The target is an RNA polymerase sigma factor 70 region 4 type 2 domain-containing protein from a Planctomycetota bacterium.

Target sequence, possibly a single domain: MLGSPILDHTAARTPSLDLRRGVRRDFAERLVERAKHLPEPDRYLIEGVFRDGRSIAELSAMWGEHPERGRSPKALRRRLHRLVDRLNSPRYLFVAEYRDRWAPTRRRVATACVLHGMSLREAAEALGTSLHTVRRHFDAVSEIVEAMRGGVVS

Starting nanobody, numbered sequentially along the chain: QVQLQESGGGLVQAGGSLRLSCAASGRTSWIIAMGWYRQAPGKERELVATISSGGSTNYADSVRGRFTIARDNAKNTVYLQMNSLNPEDTAVYYCNAALGLPDLRILKDYWGQGTQVTVSS

Predicted structure:
């Protein structure tokens, strides 16, 4: 409305507005489906916003000082942005689909670093392995993802 | 923020074809739909075609069957294949990206600078 003077008088009554409601729903449903691979606190944030239609302020108030989910509205908003970026990234989608085809160590590294968003150091600690091992597998996964995106397999 | 780079416009004879491209860069993860709008001189900007992030398409009645919108997810690029062009298709074509903010009830539109399509008789 403000800042869109040419289009404002048509936005509420045009077919494009009605189509956008269906597009919004599809986007939200896709994020919720992809969120199945996130750790529980992050999954709840995605579901709260995109499935349940709650605002960040509502979620912040509902969760209060919950040890894993409780965050200020600003922190939740920042986290939400990072999660949406992750859920829509090619790397996330590829790992979610193909990780079960990898040996256990690579699968665990990819899950921790790509799906759960851990740093390499956090993943090494959580998995009980060296930073060198985590980095090696993470780099290998990254190379596979880039090769599949480029359409070149070598 | 999202930047949209359009290409592919130009002059073509009636009955001919053109393919428009629009590459999106920046915070593309929040794009819920991309599409093409057009504005002929003296007329309001009108929807031509949209494609959602999930691949669903929609077309204006005046272009259905002649135009095809497609998306290349790897390149964050949307294409409009325009076949069987006629002089009434002459317009400036604008790429649009609609972004969902954290609250999907608030959408933000980004627009390209426009590319001229001229169909001569």
């Amino acid at each position: 409305m403000l800042g869109s003077p040419i289009l404002d008088h048509t936005a509420a009554r045009t077919p494009s507005l009605d189509l956008r409601r269906g597009v919004r729903r599809d986007f939200a449903e896709r994020l919720v489906e992809r969120a199945k691979h996130l750790p529980e606190p992050d999954r709840y944030l995605i579901e709260g916003v995109f499935r349940d239609g709650r605002s960040i302020a509502e979620l912040s108030a509902m969760w209060g000082e919950h040890p894993e989910r409780g965050r200020s509205p600003k922190a939740l908003r920042r986290r939400l942005h990072r999660l949406v970026d992750r859920l829509n990234s090619p790397r996330y989608l590829f790992v979610a689909e193909y990780r079960d085809r990898w040996a256990p160590t690579r699968r665990r590294v990819a899950t921790a670093c790509v799906l759960h968003g851990m740093s390499l150091r956090e993943a090494a600690e959580a998995l009980g392995t060296s930073l060198h091992t985590v980095r090696r597998h993470f780099d290998a996964v990254s190379e596979i993802v880039e090769a599949m995106r480029g359409g070149v397999v070598s | 923020q999202v930047q949209l780079q359009e290409s592919g416009g130009g002059l073509v004879q009636a009955g001919g074809s053109l393919r428009l491209s629009c590459a999106a860069s920046g915070r593309t993860s929040w794009i819920i739909a991309m599409g093409w709008y057009r504005q002929a001189p003296g007329k309001e900007r009108e929807l031509v075609a949209t494609i959602s992030s999930g691949g669903s398409t929609n077309y204006a009645d005046s272009v259905r069957g002649r135009f095809t919108i497609a998306r290349d997810n790897a390149k964050n690029t949307v294409y409009l294949q325009m076949n069987s062009l006629n002089p009434e298709d002459t317009a400036v074509y604008y790429c649009n990206a609609a972004l969902g903010l954290p609250d999907l009830r608030i959408l933000k539109d980004y627009w390209g600078q426009g590319t001229q399509v001229t169909v001569s008789s």

Every structure and every effect on binding described here is predicted by computation, and none is measured.

The first trial makes the change R27H in the binder's CDR1, where Arg27 forms a hydrogen bond with the target's His81. Predicted affinity is lower, and the starting design remains the parent, the best so far and the basis for the next trial. The variant cannot be placed reliably on the target, so its contacts are unknown, but histidine may be too short to reach where arginine does.

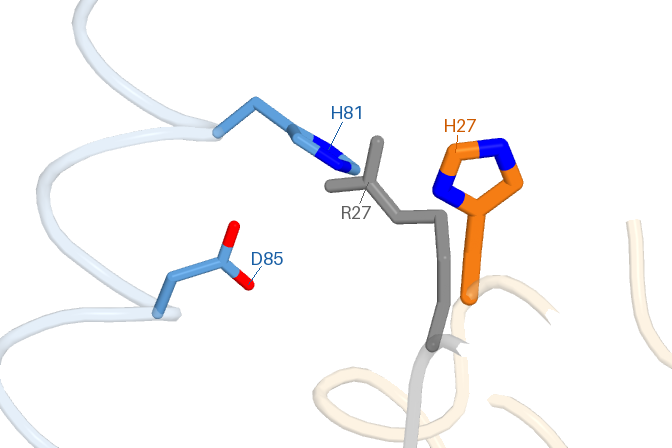
R27H beside the target's His81 and Asp85, with the old side chain in gray, the new one in orange and target residues in blue. Only one of the repeated predictions is pictured each time, with dashes for its possible hydrogen bonds; the text goes by what most predictions agree on, which may be fewer bonds.

The second trial is S29T/S52H. Ser29, in CDR1, rests against the target's Asp85 and hydrogen-bonds through its backbone to Asn88, while Ser52, in CDR2, lies on the target's Val23. Predicted affinity is much lower, and no dependable pose emerges. Both changes enlarge a small residue that meets a target helix, so crowding is plausible, though either could be responsible.

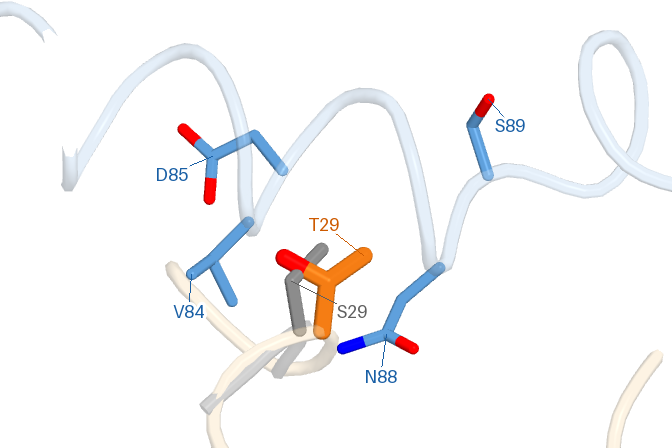
S29T, laid onto the parent's pose, with the target's Val84, Asp85, Asn88 and Ser89.

R27Y/S53A replaces the arginine bonded to the target's His81, along with a CDR2 serine that grazes the target's Phe27. The pair gives lower predicted affinity and an uncertain pose. A rigid ring may be a poor substitute for arginine's flexible, charged chain, but the alanine could also contribute.

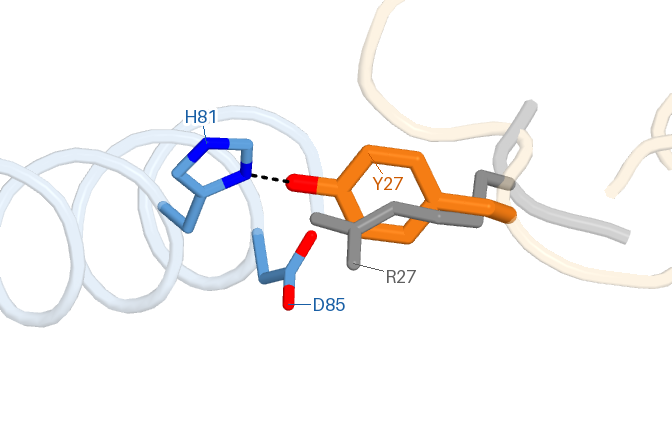
R27Y with the target's His81 and Asp85.

S29R alone changes the serine that meets the target's Asp85 and Asn88. Predicted affinity is lower, again without a trustworthy pose. Arginine could in principle pair with Asp85, but a residue whose backbone lies this near the target may have little room for a long side chain.

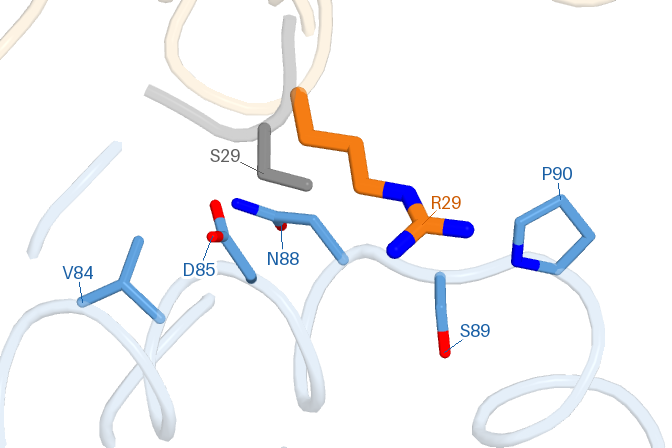
S29R among the target's Val84, Asp85, Asn88, Ser89 and Pro90.

In CDR3, L107I alters a leucine lying against the target's Arg20 and Arg24. Predicted affinity is higher, and this variant becomes the parent. Ile107 keeps both contacts, while the binder's Ile32 loses its contact with Arg24. Isoleucine branches nearer the backbone and may steady the loop or better fit the nonpolar stems of the arginines, although the contacts themselves do not explain the gain.

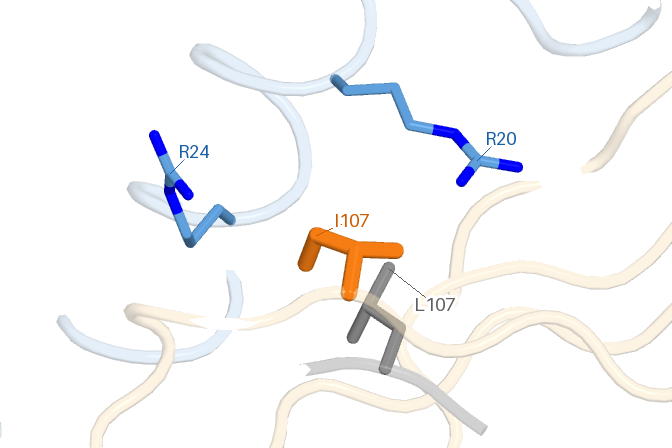
L107I with the target's Arg20 and Arg24.

S52V changes the CDR2 serine resting on the target's Val23. The variant has much lower predicted affinity, and its position on the target is unresolved. Although valine might seem a natural partner for another valine, both this and the earlier histidine add bulk and remove the hydroxyl, suggesting that the site needs serine's small size or its hydrogen bonding.

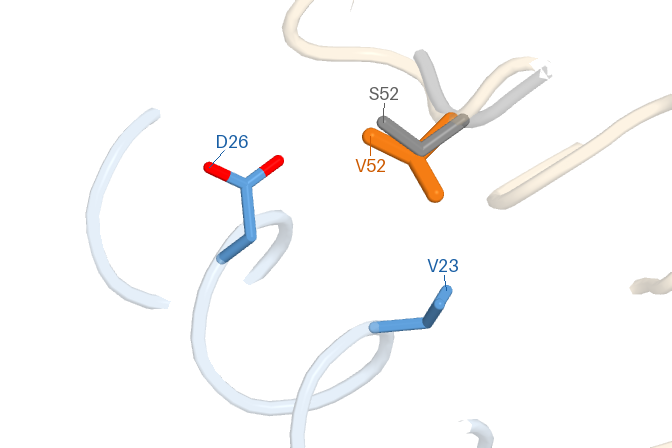
S52V near the target's Val23 and Asp26.

S29R is then tried on the parent carrying Ile107. Here Ser29 touches the target's Val84 and Asp85, hydrogen-bonds to Asp85 and keeps its backbone bond to Asn88. Predicted affinity is much lower, with no credible pose. Serine's short hydroxyl already engages Asp85, and arginine probably gives up that close fit.

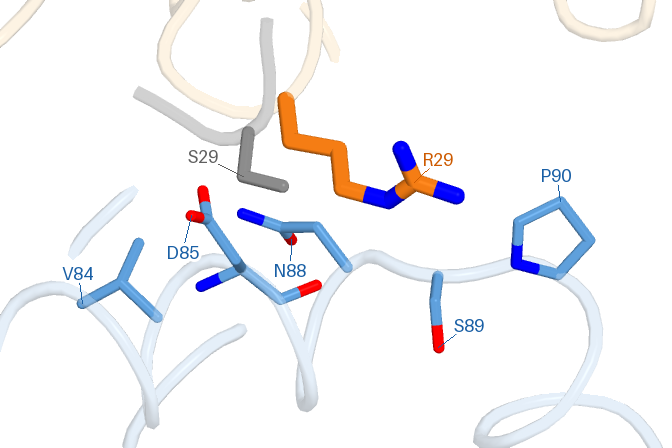
S29R in the Ile107 background, with the target's Val84, Asp85, Asn88, Ser89 and Pro90.

R105F replaces a CDR3 arginine that hydrogen-bonds to the backbone of the target's Gly53. The result is much lower predicted affinity and a complex that cannot be modelled with confidence. The phenylalanine side chain cannot donate a hydrogen bond, and its ring is probably ill suited to this polar contact.

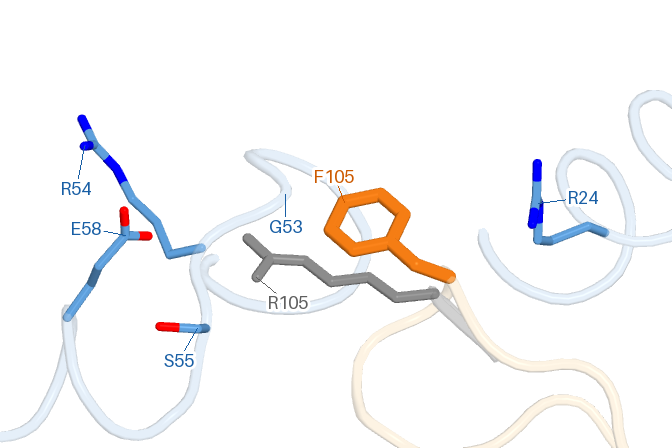
R105F, laid onto the parent's pose, with the target's Arg24, Gly53, Arg54, Ser55 and Glu58.

L104W/D109G alters two CDR3 residues. Leu104 nestles against the target's Arg24, Phe27, Ala28 and Phe50 and bonds to Arg24 through its backbone, while Asp109 forms a salt bridge with the target's Arg20. Predicted affinity is lower, and the binder moves on the target. Trp104 retains contact with Arg24, Ala28 and Phe50 but loses Phe27 and the backbone bond, and Gly109 merely brushes the target's N-terminal residues. The binder's Gly54 gains a backbone bond to Asp26, while its Tyr37 leaves Arg13 and Thr14. An oversized ring, the missing salt bridge or both could account for the decline.

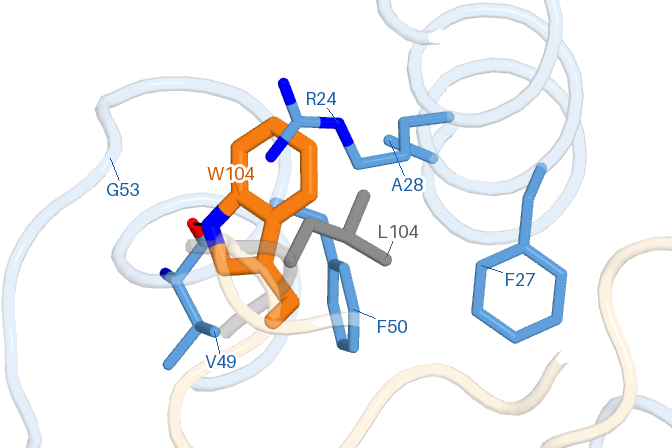
L104W with the target's Arg24, Phe27, Ala28, Val49, Phe50 and Gly53.

The next trial is W30F/S53D. Trp30, in CDR1, lies against the target's Phe50, Leu80, His81 and Val84, whereas Ser53 only skims the target's Phe27 and Arg30. Together the changes give higher predicted affinity, and both pass into the new parent. Phe30 keeps just His81 and Val84, but Asp53 settles against Phe27 and Arg30 and forms a salt bridge with the latter. The binder's Arg27 also regains its bond to His81, and Ile32 its contact with Arg24. The new charge pair is an attractive explanation, yet the smaller ring may also help the binder seat itself, and neither change is tested alone.

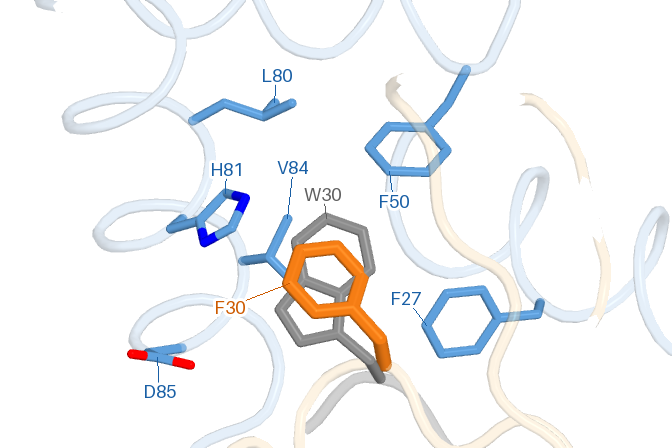
W30F with the target's Phe27, Phe50, Leu80, His81, Val84 and Asp85.

A98V/I106L changes two CDR3 residues: Ala98 lightly touches the target's Arg20, and Ile106 has no lasting contact with the target. Predicted affinity is lower. Val98 now presses on Arg20, Leu106 grazes Arg24, and the pose shifts. The added contact may come at the cost of the wider fit, though the two changes cannot be separated.

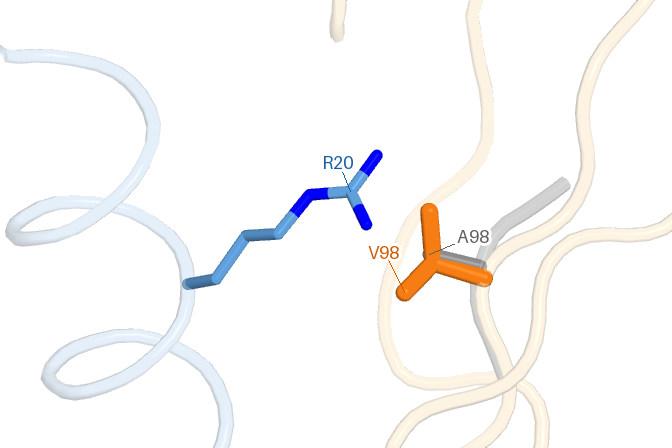
A98V beside the target's Arg20.

I31L exchanges a CDR1 isoleucine that makes only glancing contact with the target's Phe27. The exchange leaves predicted affinity lower. Leu31 touches Phe27 just as lightly, but the neighbouring Ile32 loses the target's Arg24, while the binder's Tyr37 gains Pro15. Any effect is probably indirect, perhaps through the shape of CDR1.

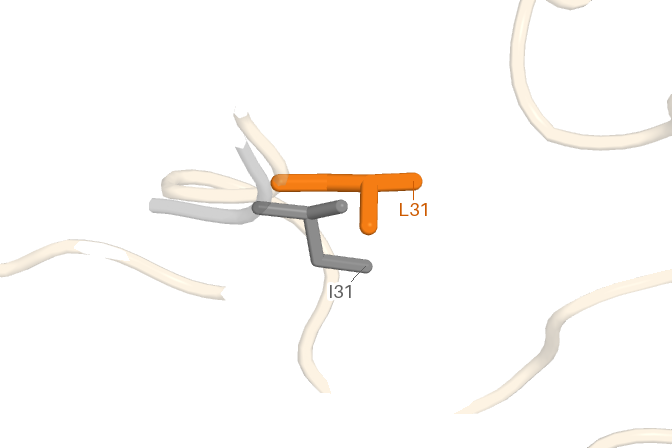
I31L, with no target residue near enough to be drawn.

I106W places a large aromatic side chain where the binder's isoleucine has no persistent partner. Predicted affinity is lower than the parent's. Trp106 reaches the target's Gly3, but a contact so near the chain end, which is likely to be mobile, may be too poor to repay accommodating the double ring.

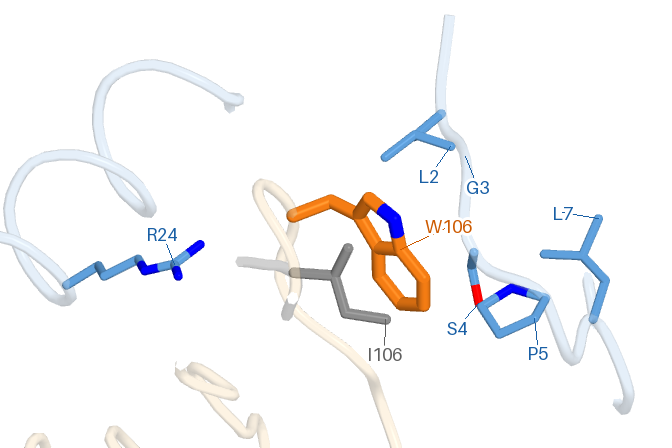
I106W with the target's Leu2, Gly3, Ser4, Pro5, Leu7 and Arg24.

I106Y tries a different aromatic in place of the same unengaged isoleucine. Predicted affinity is essentially unchanged, and the parent is retained. Tyr106 only brushes the target's Arg24, consistent with a peripheral position that tolerates a single ring but gains little from it.

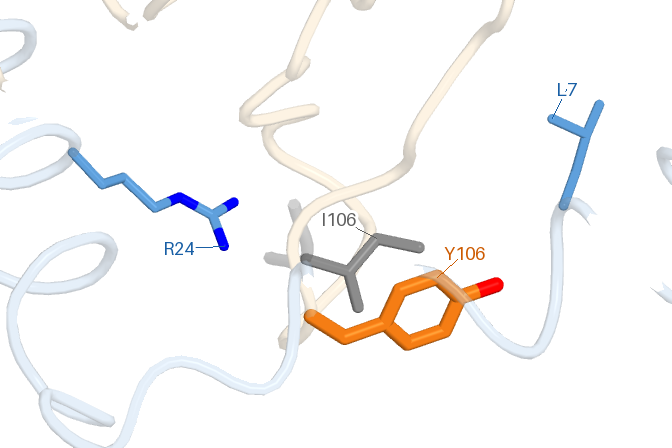
I106Y with the target's Leu7 and Arg24.

N96Y/L104F changes two CDR3 residues. Asn96 lies just within reach of the target's Arg20, and Leu104 shows no steady contact in this parent's model, despite its earlier packing. This combination has lower predicted affinity. Tyr96 finds no stable partner, while Phe104 lies against the target's Arg24, Phe27, Ala28 and Phe50. The pose shifts, and the binder's Arg27 stops packing against His81. As with tryptophan, a ring at 104 may displace the binder, but both aromatics are tested alongside a second change.

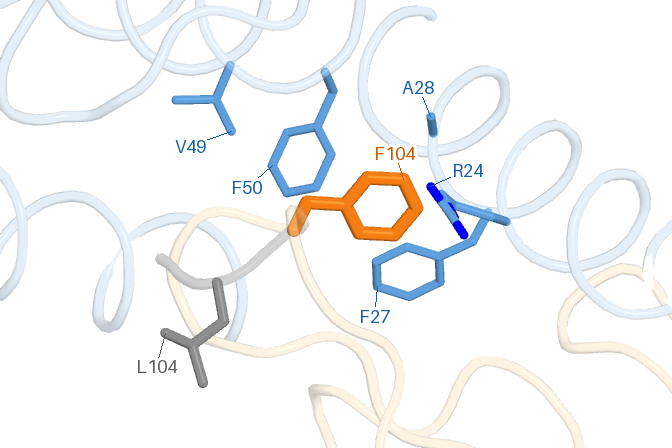
L104F, with the parent laid onto the new pose, beside the target's Arg24, Phe27, Ala28, Val49 and Phe50.

I32N replaces the CDR1 isoleucine that spans the target's Val23, Arg24 and Phe27. Predicted affinity is much lower, and no convincing pose remains. Asparagine is similar in size but polar, so the likely cause is the loss of hydrophobic packing against this face of the helix.

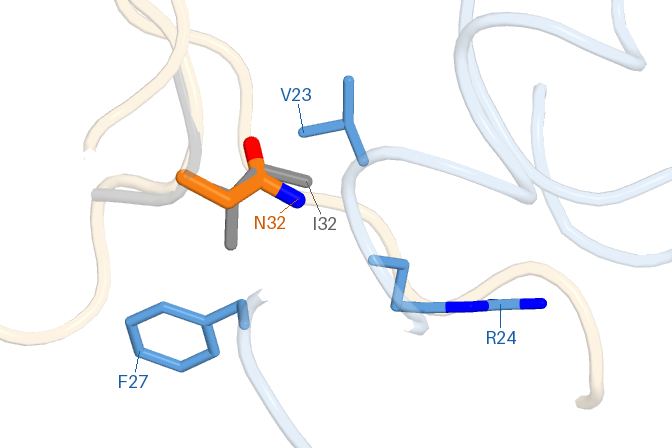
I32N, laid onto the parent's pose, with the target's Val23, Arg24 and Phe27.

P102E changes a CDR3 proline that rests on the target's Phe50. Predicted affinity is higher, and the change is kept. Glu102 has no consistent contact with the target, and the binder's Arg27 loses its packing against His81 while keeping the hydrogen bond. These contacts do not explain the improvement. Removing proline may let the loop settle differently, or the negative charge may suit an arginine-rich target.

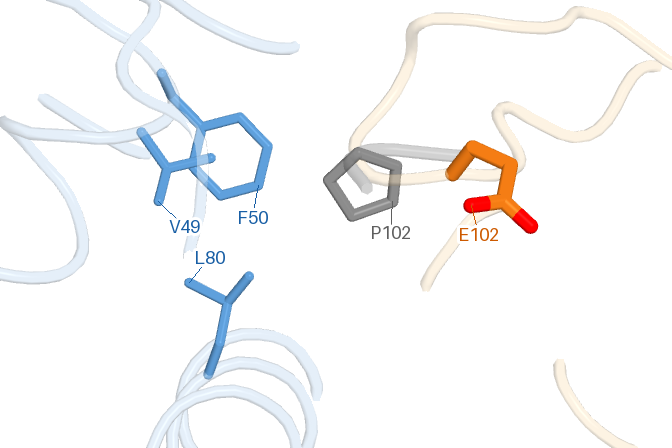
P102E with the target's Val49, Phe50 and Leu80.

The best design overall carries W30F/S53D/P102E/L107I. Its predicted affinity is much higher than that of the starting nanobody, although its interface is modelled with only moderate confidence.

Final sequence: QVQLQESGGGLVQAGGSLRLSCAASGRTSFIIAMGWYRQAPGKERELVATISDGGSTNYADSVRGRFTIARDNAKNTVYLQMNSLNPEDTAVYYCNAALGLEDLRIIKDYWGQGTQVTVSS

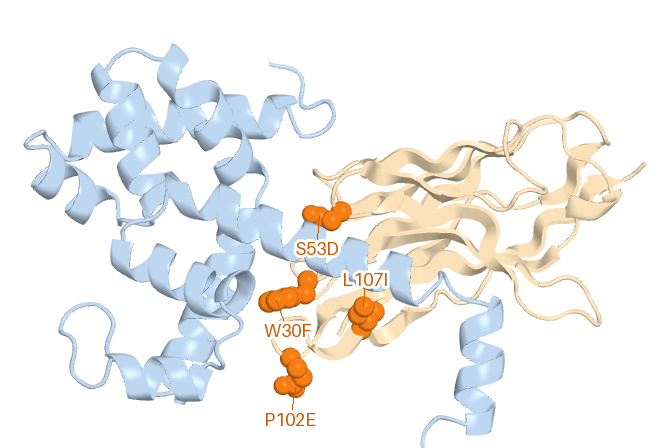
The whole final complex, with the target in pale blue, the binder in pale orange and the side chains that differ from the start as orange spheres.

Against this target, the predictions favor a binder that covers a hydrophobic patch and pairs acidic residues with the arginines around it. Aliphatic side chains suit the centre, with the binder's Ile32 on Val23, Arg24 and Phe27, its Leu104 on Arg24, Phe27, Ala28 and Phe50, and its Ile107 on Arg20 and Arg24. The binder's Asp53 and Asp109 form salt bridges with the target's Arg30 and Arg20, respectively, although neither is tested in isolation. In CDR3, the binder's Asp103 rests on Val49 and Leu80, the backbones of Leu104 and Arg105 bond to Arg24, and glutamate is preferred to proline at 102.

Along the target helix bearing His81, Val84, Asp85 and Asn88, the models favor a long hydrogen-bond donor at binder position 27, a small hydroxyl at 29 and an aromatic ring at 30, where phenylalanine suffices alongside Asp53. They also favor keeping Ser52 against the target's Val23 and leaving Ile31 in place. They disfavor enlarging either serine, putting a polar residue at 32 or replacing Arg105 with phenylalanine and, less certainly, putting rings at 27 or 104. Extra bulk at the peripheral position 106 brings no predicted benefit, and an added contact does not by itself signal higher predicted affinity.